Nanobody designs against histone H1

The target is histone H1 from the Bacteroidota/Chlorobiota group, possibly a single domain of it: MKKSEIELNRYQELLQMVKSFETNFINFYKKGNKSAGVKLRKNMQTIRAYAKSIRFEVQDIRKNKVGIKTKKKNKGQISIFQ

The starting nanobody, numbered sequentially along the chain, is: QVQLQESGGGLVQAGGSLRLSCAASGRTYLIAIVGWFRQAPGKEREFVAAINLISGSTKYVDSVKGRFTISRDNSKNTVYLEMNSLKPEDTAVYYCGAARRLFIDLDDESKYDYWGQGTQVTVSS

This is the structural model for those sequences.
Amino acid sequence: MKKSEIELNRYQELLQMVKSFETNFINFYKKGNKSAGVKLRKNMQTIRAYAKSIRFEVQDIRKNKVGIKTKKKNKGQISIFQ
Amino acid sequence: QVQLQESGGGLVQAGGSLRLSCAASGRTYLIAIVGWFRQAPGKEREFVAAINLISGSTKYVDSVKGRFTISRDNSKNTVYLEMNSLKPEDTAVYYCGAARRLFIDLDDESKYDYWGQGTQVTVSS
Repeated sequence: MKKSEIELNRYQELLQMVKSFETNFINFYKKGNKSAGVKLRKNMQTIRAYAKSIRFEVQDIRKNKVGIKTKKKNKGQISIFQ
Repeated sequence: QVQLQESGGGLVQAGGSLRLSCAASGRTYLIAIVGWFRQAPGKEREFVAAINLISGSTKYVDSVKGRFTISRDNSKNTVYLEMNSLKPEDTAVYYCGAARRLFIDLDDESKYDYWGQGTQVTVSS
């Protein structure tokens, strides 16, 4: 398992996700393609979901590293499977 | 630090249906992709279906399109493979795999970081 490479991927995958939206931004804002707006709104929902996942990952790592006890049962109810 | 457990395999007649479950536990926030693969005796493990948990997009191998459906349960950290119109050539051990990376070729088993132990599906003629 390539743990260090995978841990660095959170930043790179967020960057790649935003870059993958570029065509929809150009088609909507620059070219006036109204149907690209539907795709762009979906893009914003996707980035919101990934940002939420990253926020939970960071918080869990922080609490474990500084020895702060988390209410893990409540945290375990939050899943990226949504 | 993620564990996957498949269930739902068994013996079924051709034309029948089965639903496999892949339950994830541990640090499930690490998982971006879940995929199903299968391996018949003497053959290489082959891709069946995958779901991107962030975008919701899915992919299927051509031989199962229209017969198999991959889905997820929002509340249970579980991915399902609904298998309909089963054929003897679907007989295999079915494995679920999970990938931490989001932008991977979904059918490339080398990109999956965690694996279950498998569940046997046997389709009799």

All structures and binding effects described here are computed, not measured.

The first design makes the CDR1 mutations Arg27→Lys and Leu30→Ile. Arg27 grazes target Asp60 and Asn64, while Leu30 makes a backbone hydrogen bond to target Arg10. For this variant, the predicted strength of binding grows, and it becomes the working design. Lys27 only brushes Asp60, but Ile30 keeps the bond, adds another to target Glu57 and rests against Arg10, Tyr50, Ser53 and Glu57. That closer fit may outweigh the lost contact between framework Arg72 and target Phe81, though neither mutation is tested alone.

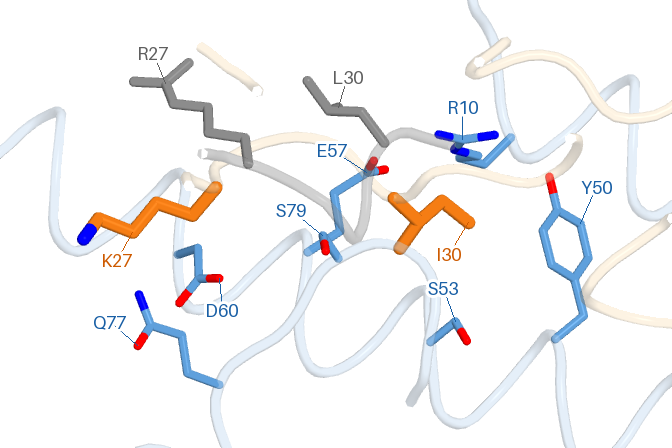
Leu30→Ile and Arg27→Lys near target Arg10, Tyr50, Glu57 and Asp60, with old side chains gray, new ones orange and target residues blue. Each close-up shows one of several predicted models, with close polar atoms joined by dashes; some don't hold up in repeat predictions, and the text doesn't count them.

Next come Ile30→Asp and, in CDR3, Arg101→Asn. Ile30 holds the contacts just described, and Arg101 lightly touches target Leu8 and Glu13. The prediction is that the pair greatly reduces binding. No reliable pose emerges, but a carboxylate beside target Glu57 would plausibly be repelled.

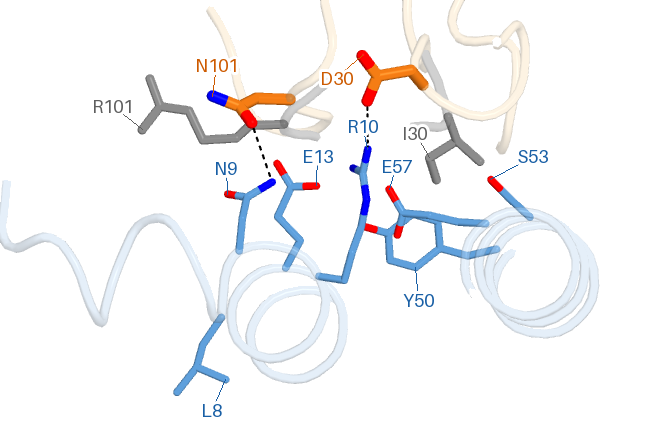
Ile30→Asp and Arg101→Asn, with target Arg10, Glu13, Tyr50 and Glu57.

Leu53→Asn in CDR2 is paired with Arg101→Gly. Leu53 lies against target Ile80 and Phe81, and Arg101 skims Leu8 and Glu13. When these are introduced, the modelled complex is weaker. Its geometry is uncertain, although polar asparagine may suit those nonpolar partners poorly, and glycine could loosen CDR3.

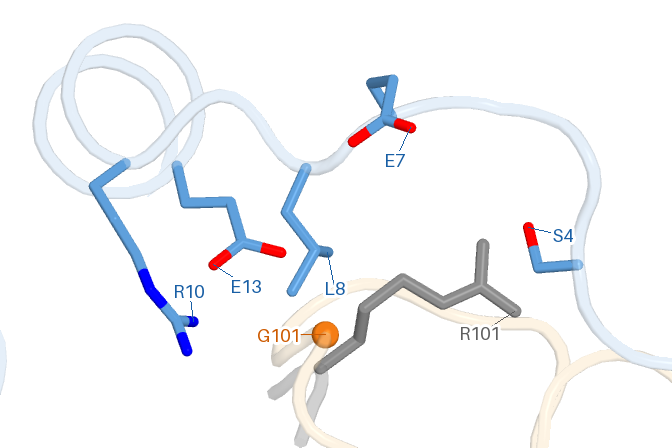
Arg101→Gly, with target Leu8, Arg10 and Glu13.

Another design combines Thr28→Asn in CDR1 with Arg100→Lys in CDR3. Thr28 touches target Ile61 and hydrogen-bonds to Asn64, while Arg100 touches target Leu8 and bonds through its backbone to Arg10. With the working design as the baseline, the pair lowers predicted affinity. Both are fairly mild swaps, and without a dependable pose the cause stays unclear.

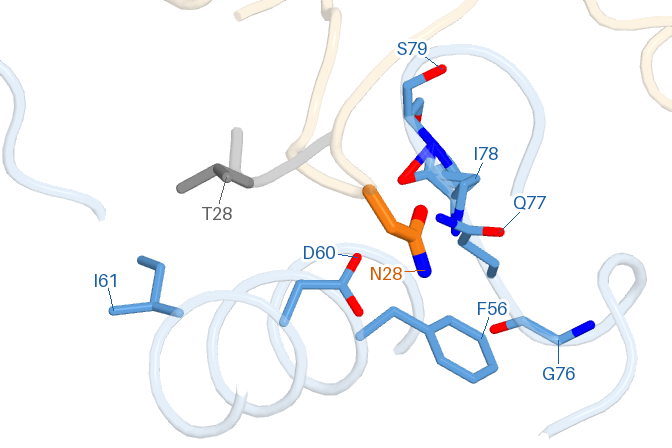
Thr28→Asn laid onto the earlier pose, with target Phe56, Asp60 and Ile61.

Arg100→Tyr and Phe103→Trp both alter CDR3. Arg100 lies by target Leu8 and Arg10, and Phe103 sits against target Glu13, Gln16 and Met17. This variant's predicted engagement with the target fades. It cannot be placed with confidence; the larger indole may not fit the phenyl ring's site, or the tyrosine may be responsible.

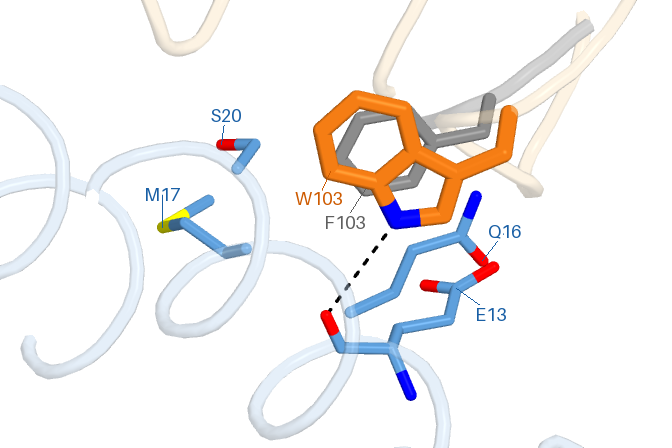
Phe103→Trp, with target Glu13, Gln16 and Met17.

Tyr29→Arg in CDR1 comes with Leu53→Gly. Tyr29 leans on target Glu57, and Leu53 on Ile80 and Phe81. Once these are in the sequence, affinity is expected to be lower. Arg29 keeps the Glu57 contact and forms a salt bridge with target Asp60, but Gly53 scarcely reaches Phe81, and framework Asn77 trades that residue for target Ile78 and Ser79. The new charge pair apparently fails to repay the lost nonpolar contact.

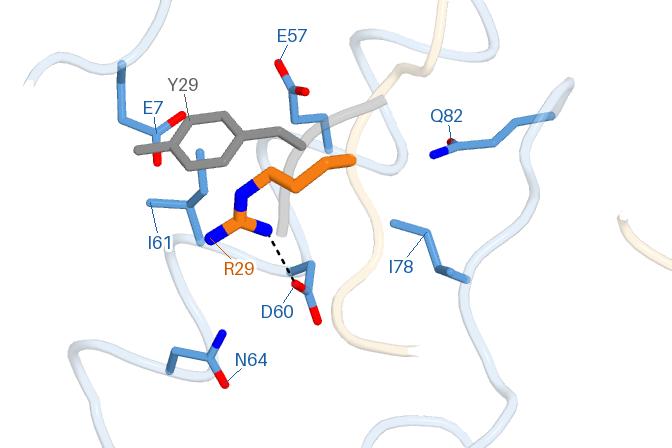
Tyr29→Arg, with target Glu57, Asp60 and Ile61.

Thr28→Arg and Leu53→His follow. Thr28 meets target Ile61 and Asn64, while Leu53 meets Ile80 and Phe81. For this variant, the computed strength of binding shrinks. The pose shifts and Arg28 forms a salt bridge with target Asp60, but His53 finds no lasting partner, and framework Asn77 and Val79 leave target Phe81. Again, a salt bridge seems not to offset the contacts surrendered.

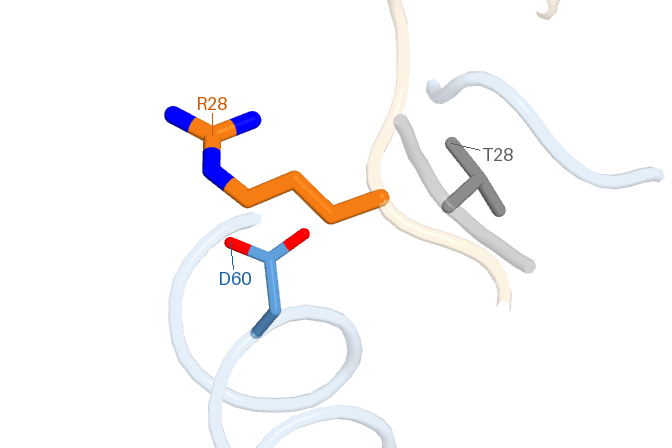
Thr28→Arg beside target Asp60, with the old binder laid onto the new pose.

The next design carries Tyr29→Trp and, in CDR2, Ile54→Met. Tyr29 touches target Glu57, and Ile54 touches target Tyr50. The predicted call is enhanced binding, and this becomes the working design. Trp29 spreads across target Phe56, Glu57, Asp60 and Ile80, Met54 reaches Ala49 as well as Tyr50, and the binder's Lys27 settles against Asp60. The broad ring and the flexible methionine probably cover more of the helix surface, though their shares cannot be separated.

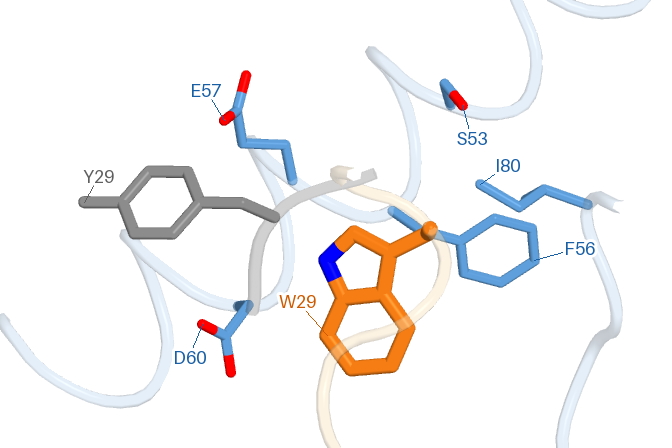
Tyr29→Trp with target Phe56, Glu57, Asp60 and Ile80, the old binder laid onto the new pose.

Met54→Ile is then tried with Arg101→His. Met54 lies over target Ala49 and Tyr50, and Arg101 now rests on target Leu8. With these introduced, the complex is predicted to be weaker. Ile54 keeps Tyr50 but exchanges Ala49 for Thr46, and His101 hydrogen-bonds to target Asn9 and Glu13. The binder's Arg100 leaves Leu8 and ends up near the like-charged target Arg10. The contacts do not clearly explain the decline.

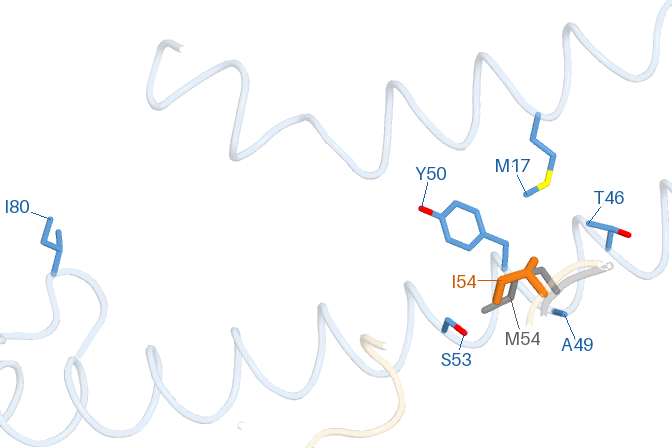
Met54→Ile, with target Thr46, Ala49 and Tyr50.

Gly26→Gln and Ile31→Tyr change CDR1 residues that make no consistent contact with the target. Relative to the working design, they sharply lower predicted affinity, and no trustworthy pose is found. Lost contacts cannot account for this. The loop may depend on glycine's backbone freedom or lack room for tyrosine.

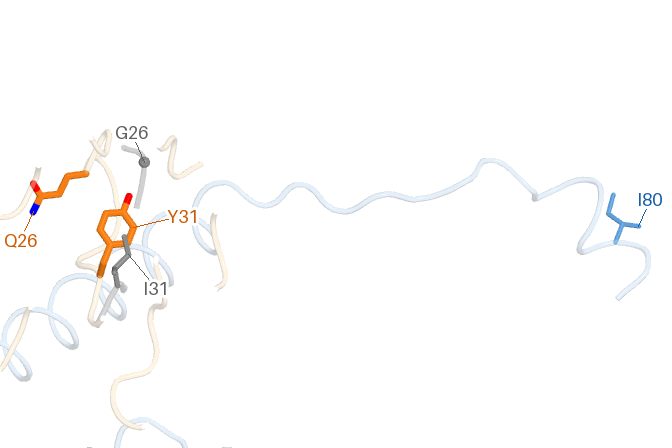
Ile31→Tyr and Gly26→Gln, with target Ile80.

Gly26→Leu is combined with Phe103→Thr. Gly26 has no regular partner, whereas Phe103 covers target Glu13, Gln16 and Met17. Modelled engagement with the target fades markedly, and the binder's position is unresolved. Threonine is probably too small to replace the ring, and losing the glycine may also strain CDR1.

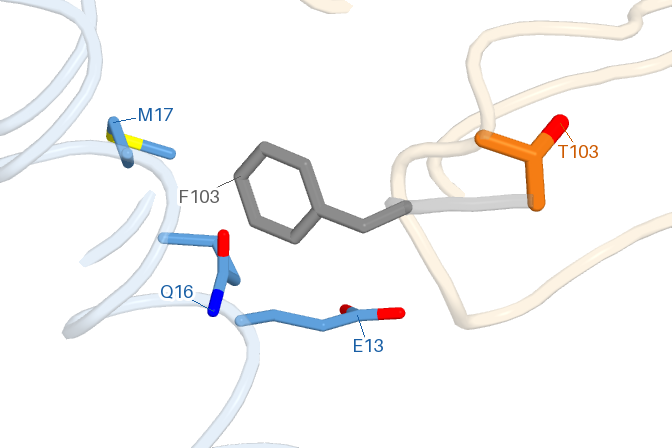
Phe103→Thr, with target Glu13, Gln16 and Met17.

Leu53→Phe and Phe103→Asn come next. Leu53 touches target Phe81, and Phe103 occupies its site by target Met17. With both in the sequence, predicted affinity is much lower. There is no reliable structure to inspect, but a small amide would cover that site poorly, and the ring at position 53 could add crowding.

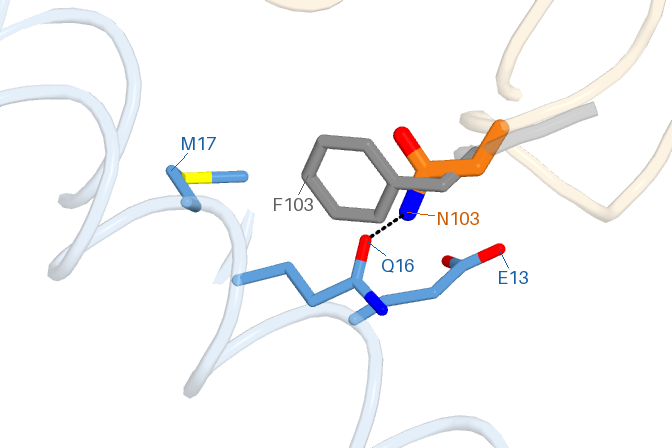
Phe103→Asn, with target Glu13, Gln16 and Met17.

Trp29→Ser is paired with Met54→Leu. Trp29 spans target Phe56, Glu57, Asp60 and Ile80, and Met54 touches Ala49 and Tyr50. The predicted strength of binding shrinks greatly, with no convincing pose. Serine likely leaves most of the tryptophan's surface bare, and branched leucine may fit less well than methionine.

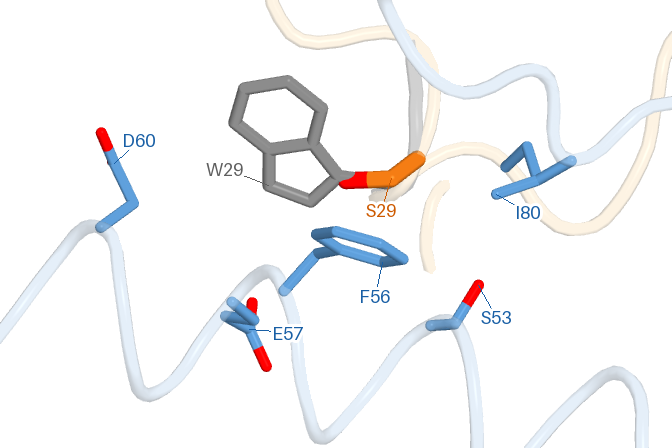
Trp29→Ser laid onto the earlier pose, with target Phe56, Glu57, Asp60 and Ile80.

Ile30→Leu and Ala32→Leu both fall in CDR1. By now Ile30 only grazes target Arg10 and Glu57, and Ala32 has no stable contact. The prediction is that the pair greatly enhances binding, and it becomes the working design. Leu30 rests on Glu57, and Leu32 reaches target Tyr50. The binder's Arg101 now hydrogen-bonds to target Asn9 and forms a salt bridge with Glu13. Meanwhile binder Ser55 loses a backbone bond to target Lys42, and Arg100 leaves Leu8 and sits close to the positive Arg10. Leu32 plausibly fills a gap beside Tyr50, although the restored Leu30 may contribute too.

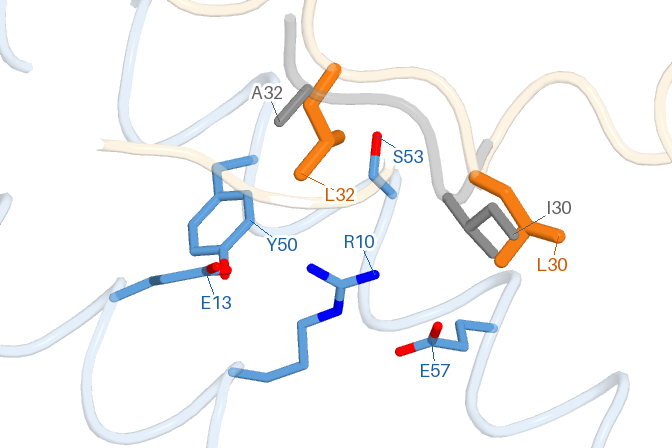
Ile30→Leu and Ala32→Leu, with target Arg10, Tyr50, Ser53 and Glu57.

Arg101→Val and Leu102→Phe change neighbors in CDR3. Arg101 bonds to target Asn9 and Glu13, while Leu102 touches Glu13 and Tyr50 and makes a backbone bond to Glu13. When they are introduced, the computed complex is weaker. Phe102 keeps those contacts and adds target Met17 and Thr46, but Val101 touches only target Met1. Losing the arginine's polar bonds probably costs more than the ring supplies.

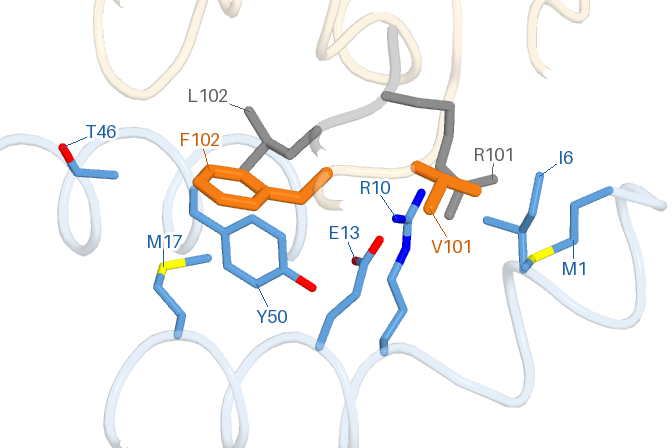
Leu102→Phe and Arg101→Val, with target Met1, Glu13, Met17, Thr46 and Tyr50.

Arg101→Tyr comes with Phe103→Ile. Arg101 engages target Asn9 and Glu13, and Phe103 lies on Glu13, Gln16 and Met17. Against the working design, the pair steeply lowers predicted affinity, leaving the pose uncertain. Tyrosine cannot form the salt bridge, and isoleucine, though hydrophobic, may need a flat face to fit here.

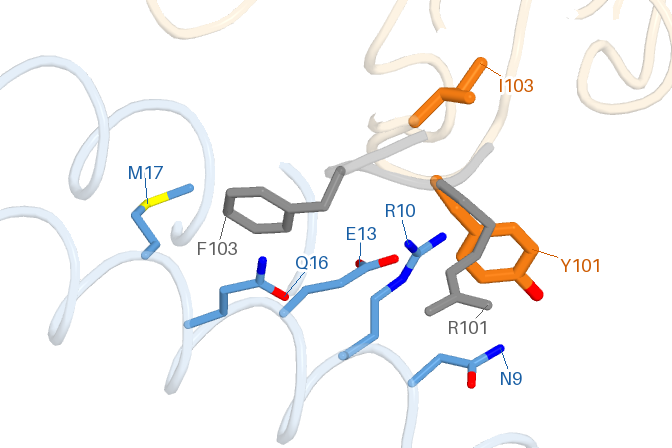
Arg101→Tyr and Phe103→Ile laid onto the earlier pose, with target Asn9, Glu13, Gln16 and Met17.

Another design makes Arg100→Leu and Arg101→Phe. Arg100 bonds through its backbone to target Arg10 despite their like charges, and Arg101 pairs with target Glu13. Predicted engagement fades strongly. Leu100 keeps the backbone bond without the repulsion, and Phe101 lies along target Glu5, Ile6, Asn9 and Glu13. The salt bridge and the Asn9 hydrogen bond are gone, however, which suggests that nonpolar contact is a poor substitute for them.

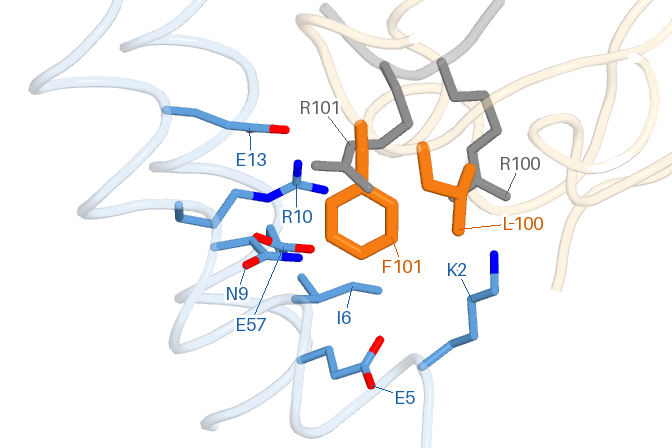
Arg101→Phe and Arg100→Leu, with target Glu5, Ile6, Asn9, Arg10 and Glu13.

Met54→Ile is also tested with Phe103→Gln. Met54 touches target Ala49 and Tyr50, and Phe103 touches Glu13, Gln16 and Met17. Once both are in the sequence, expected affinity is far lower. Ile54 keeps its partners and adds target Thr46, but Gln103 retains only Glu13. Binder Leu32 loses Tyr50 and Arg101 loses Asn9, despite scattered new contacts elsewhere. Removing the ring may unsettle the wider interface, though the isoleucine could share the blame.

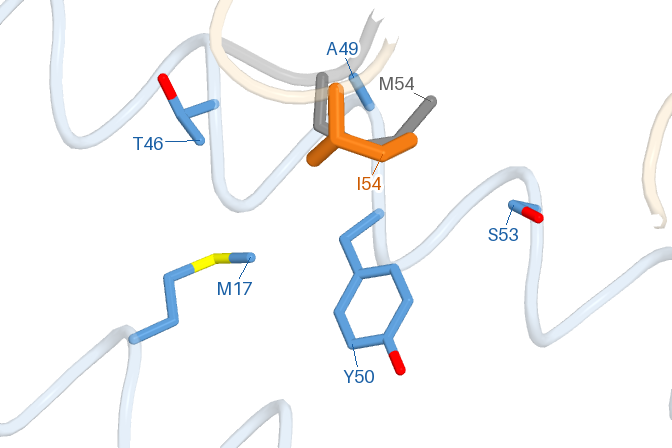
Met54→Ile, with target Thr46, Ala49, Tyr50 and Ser53.

The best design overall is the one from Ile30→Leu and Ala32→Leu. It differs from the start by Arg27→Lys, Tyr29→Trp, Ala32→Leu and Ile54→Met, and is predicted to bind far better, with a confidently modelled interface.

Its sequence is: QVQLQESGGGLVQAGGSLRLSCAASGKTWLILIVGWFRQAPGKEREFVAAINLMSGSTKYVDSVKGRFTISRDNSKNTVYLEMNSLKPEDTAVYYCGAARRLFIDLDDESKYDYWGQGTQVTVSS

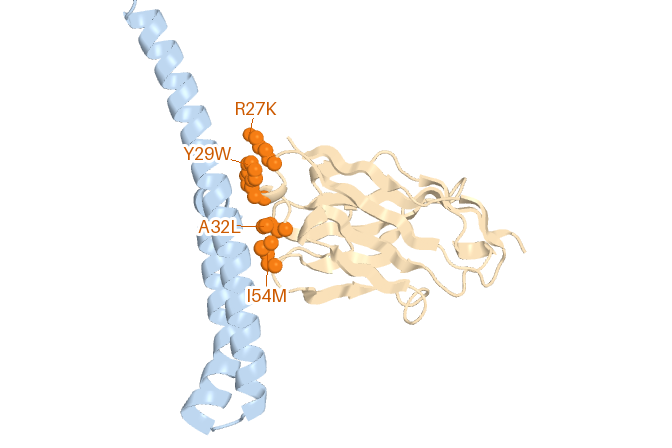
The whole final complex, with the target pale blue, the binder pale orange and side chains that differ from the start as orange spheres.

The predictions favor a binder that covers this target's helices with nonpolar side chains and meets their acidic residues with well-placed positive charges. In CDR1, that means Lys27 paired with target Asp60, a broad ring at 29 over Phe56, Glu57 and Asp60, and leucine or isoleucine at 30 beside Glu57. Binder Leu32, Met54 and Leu102 gather around target Tyr50. In CDR3, the backbones of 100 and 102 bond to target Arg10 and Glu13, Arg101 engages Asn9 and Glu13, and Phe103 covers Glu13, Gln16 and Met17.

Every design that replaces binder Gly26, Thr28, Leu53, Arg100, Arg101 or Phe103 fares worse, although mutations always come in pairs, so individual blame is an inference. The predictions also argue against an acid at 30, a small residue at 29, and giving up nonpolar contacts to gain a salt bridge with target Asp60.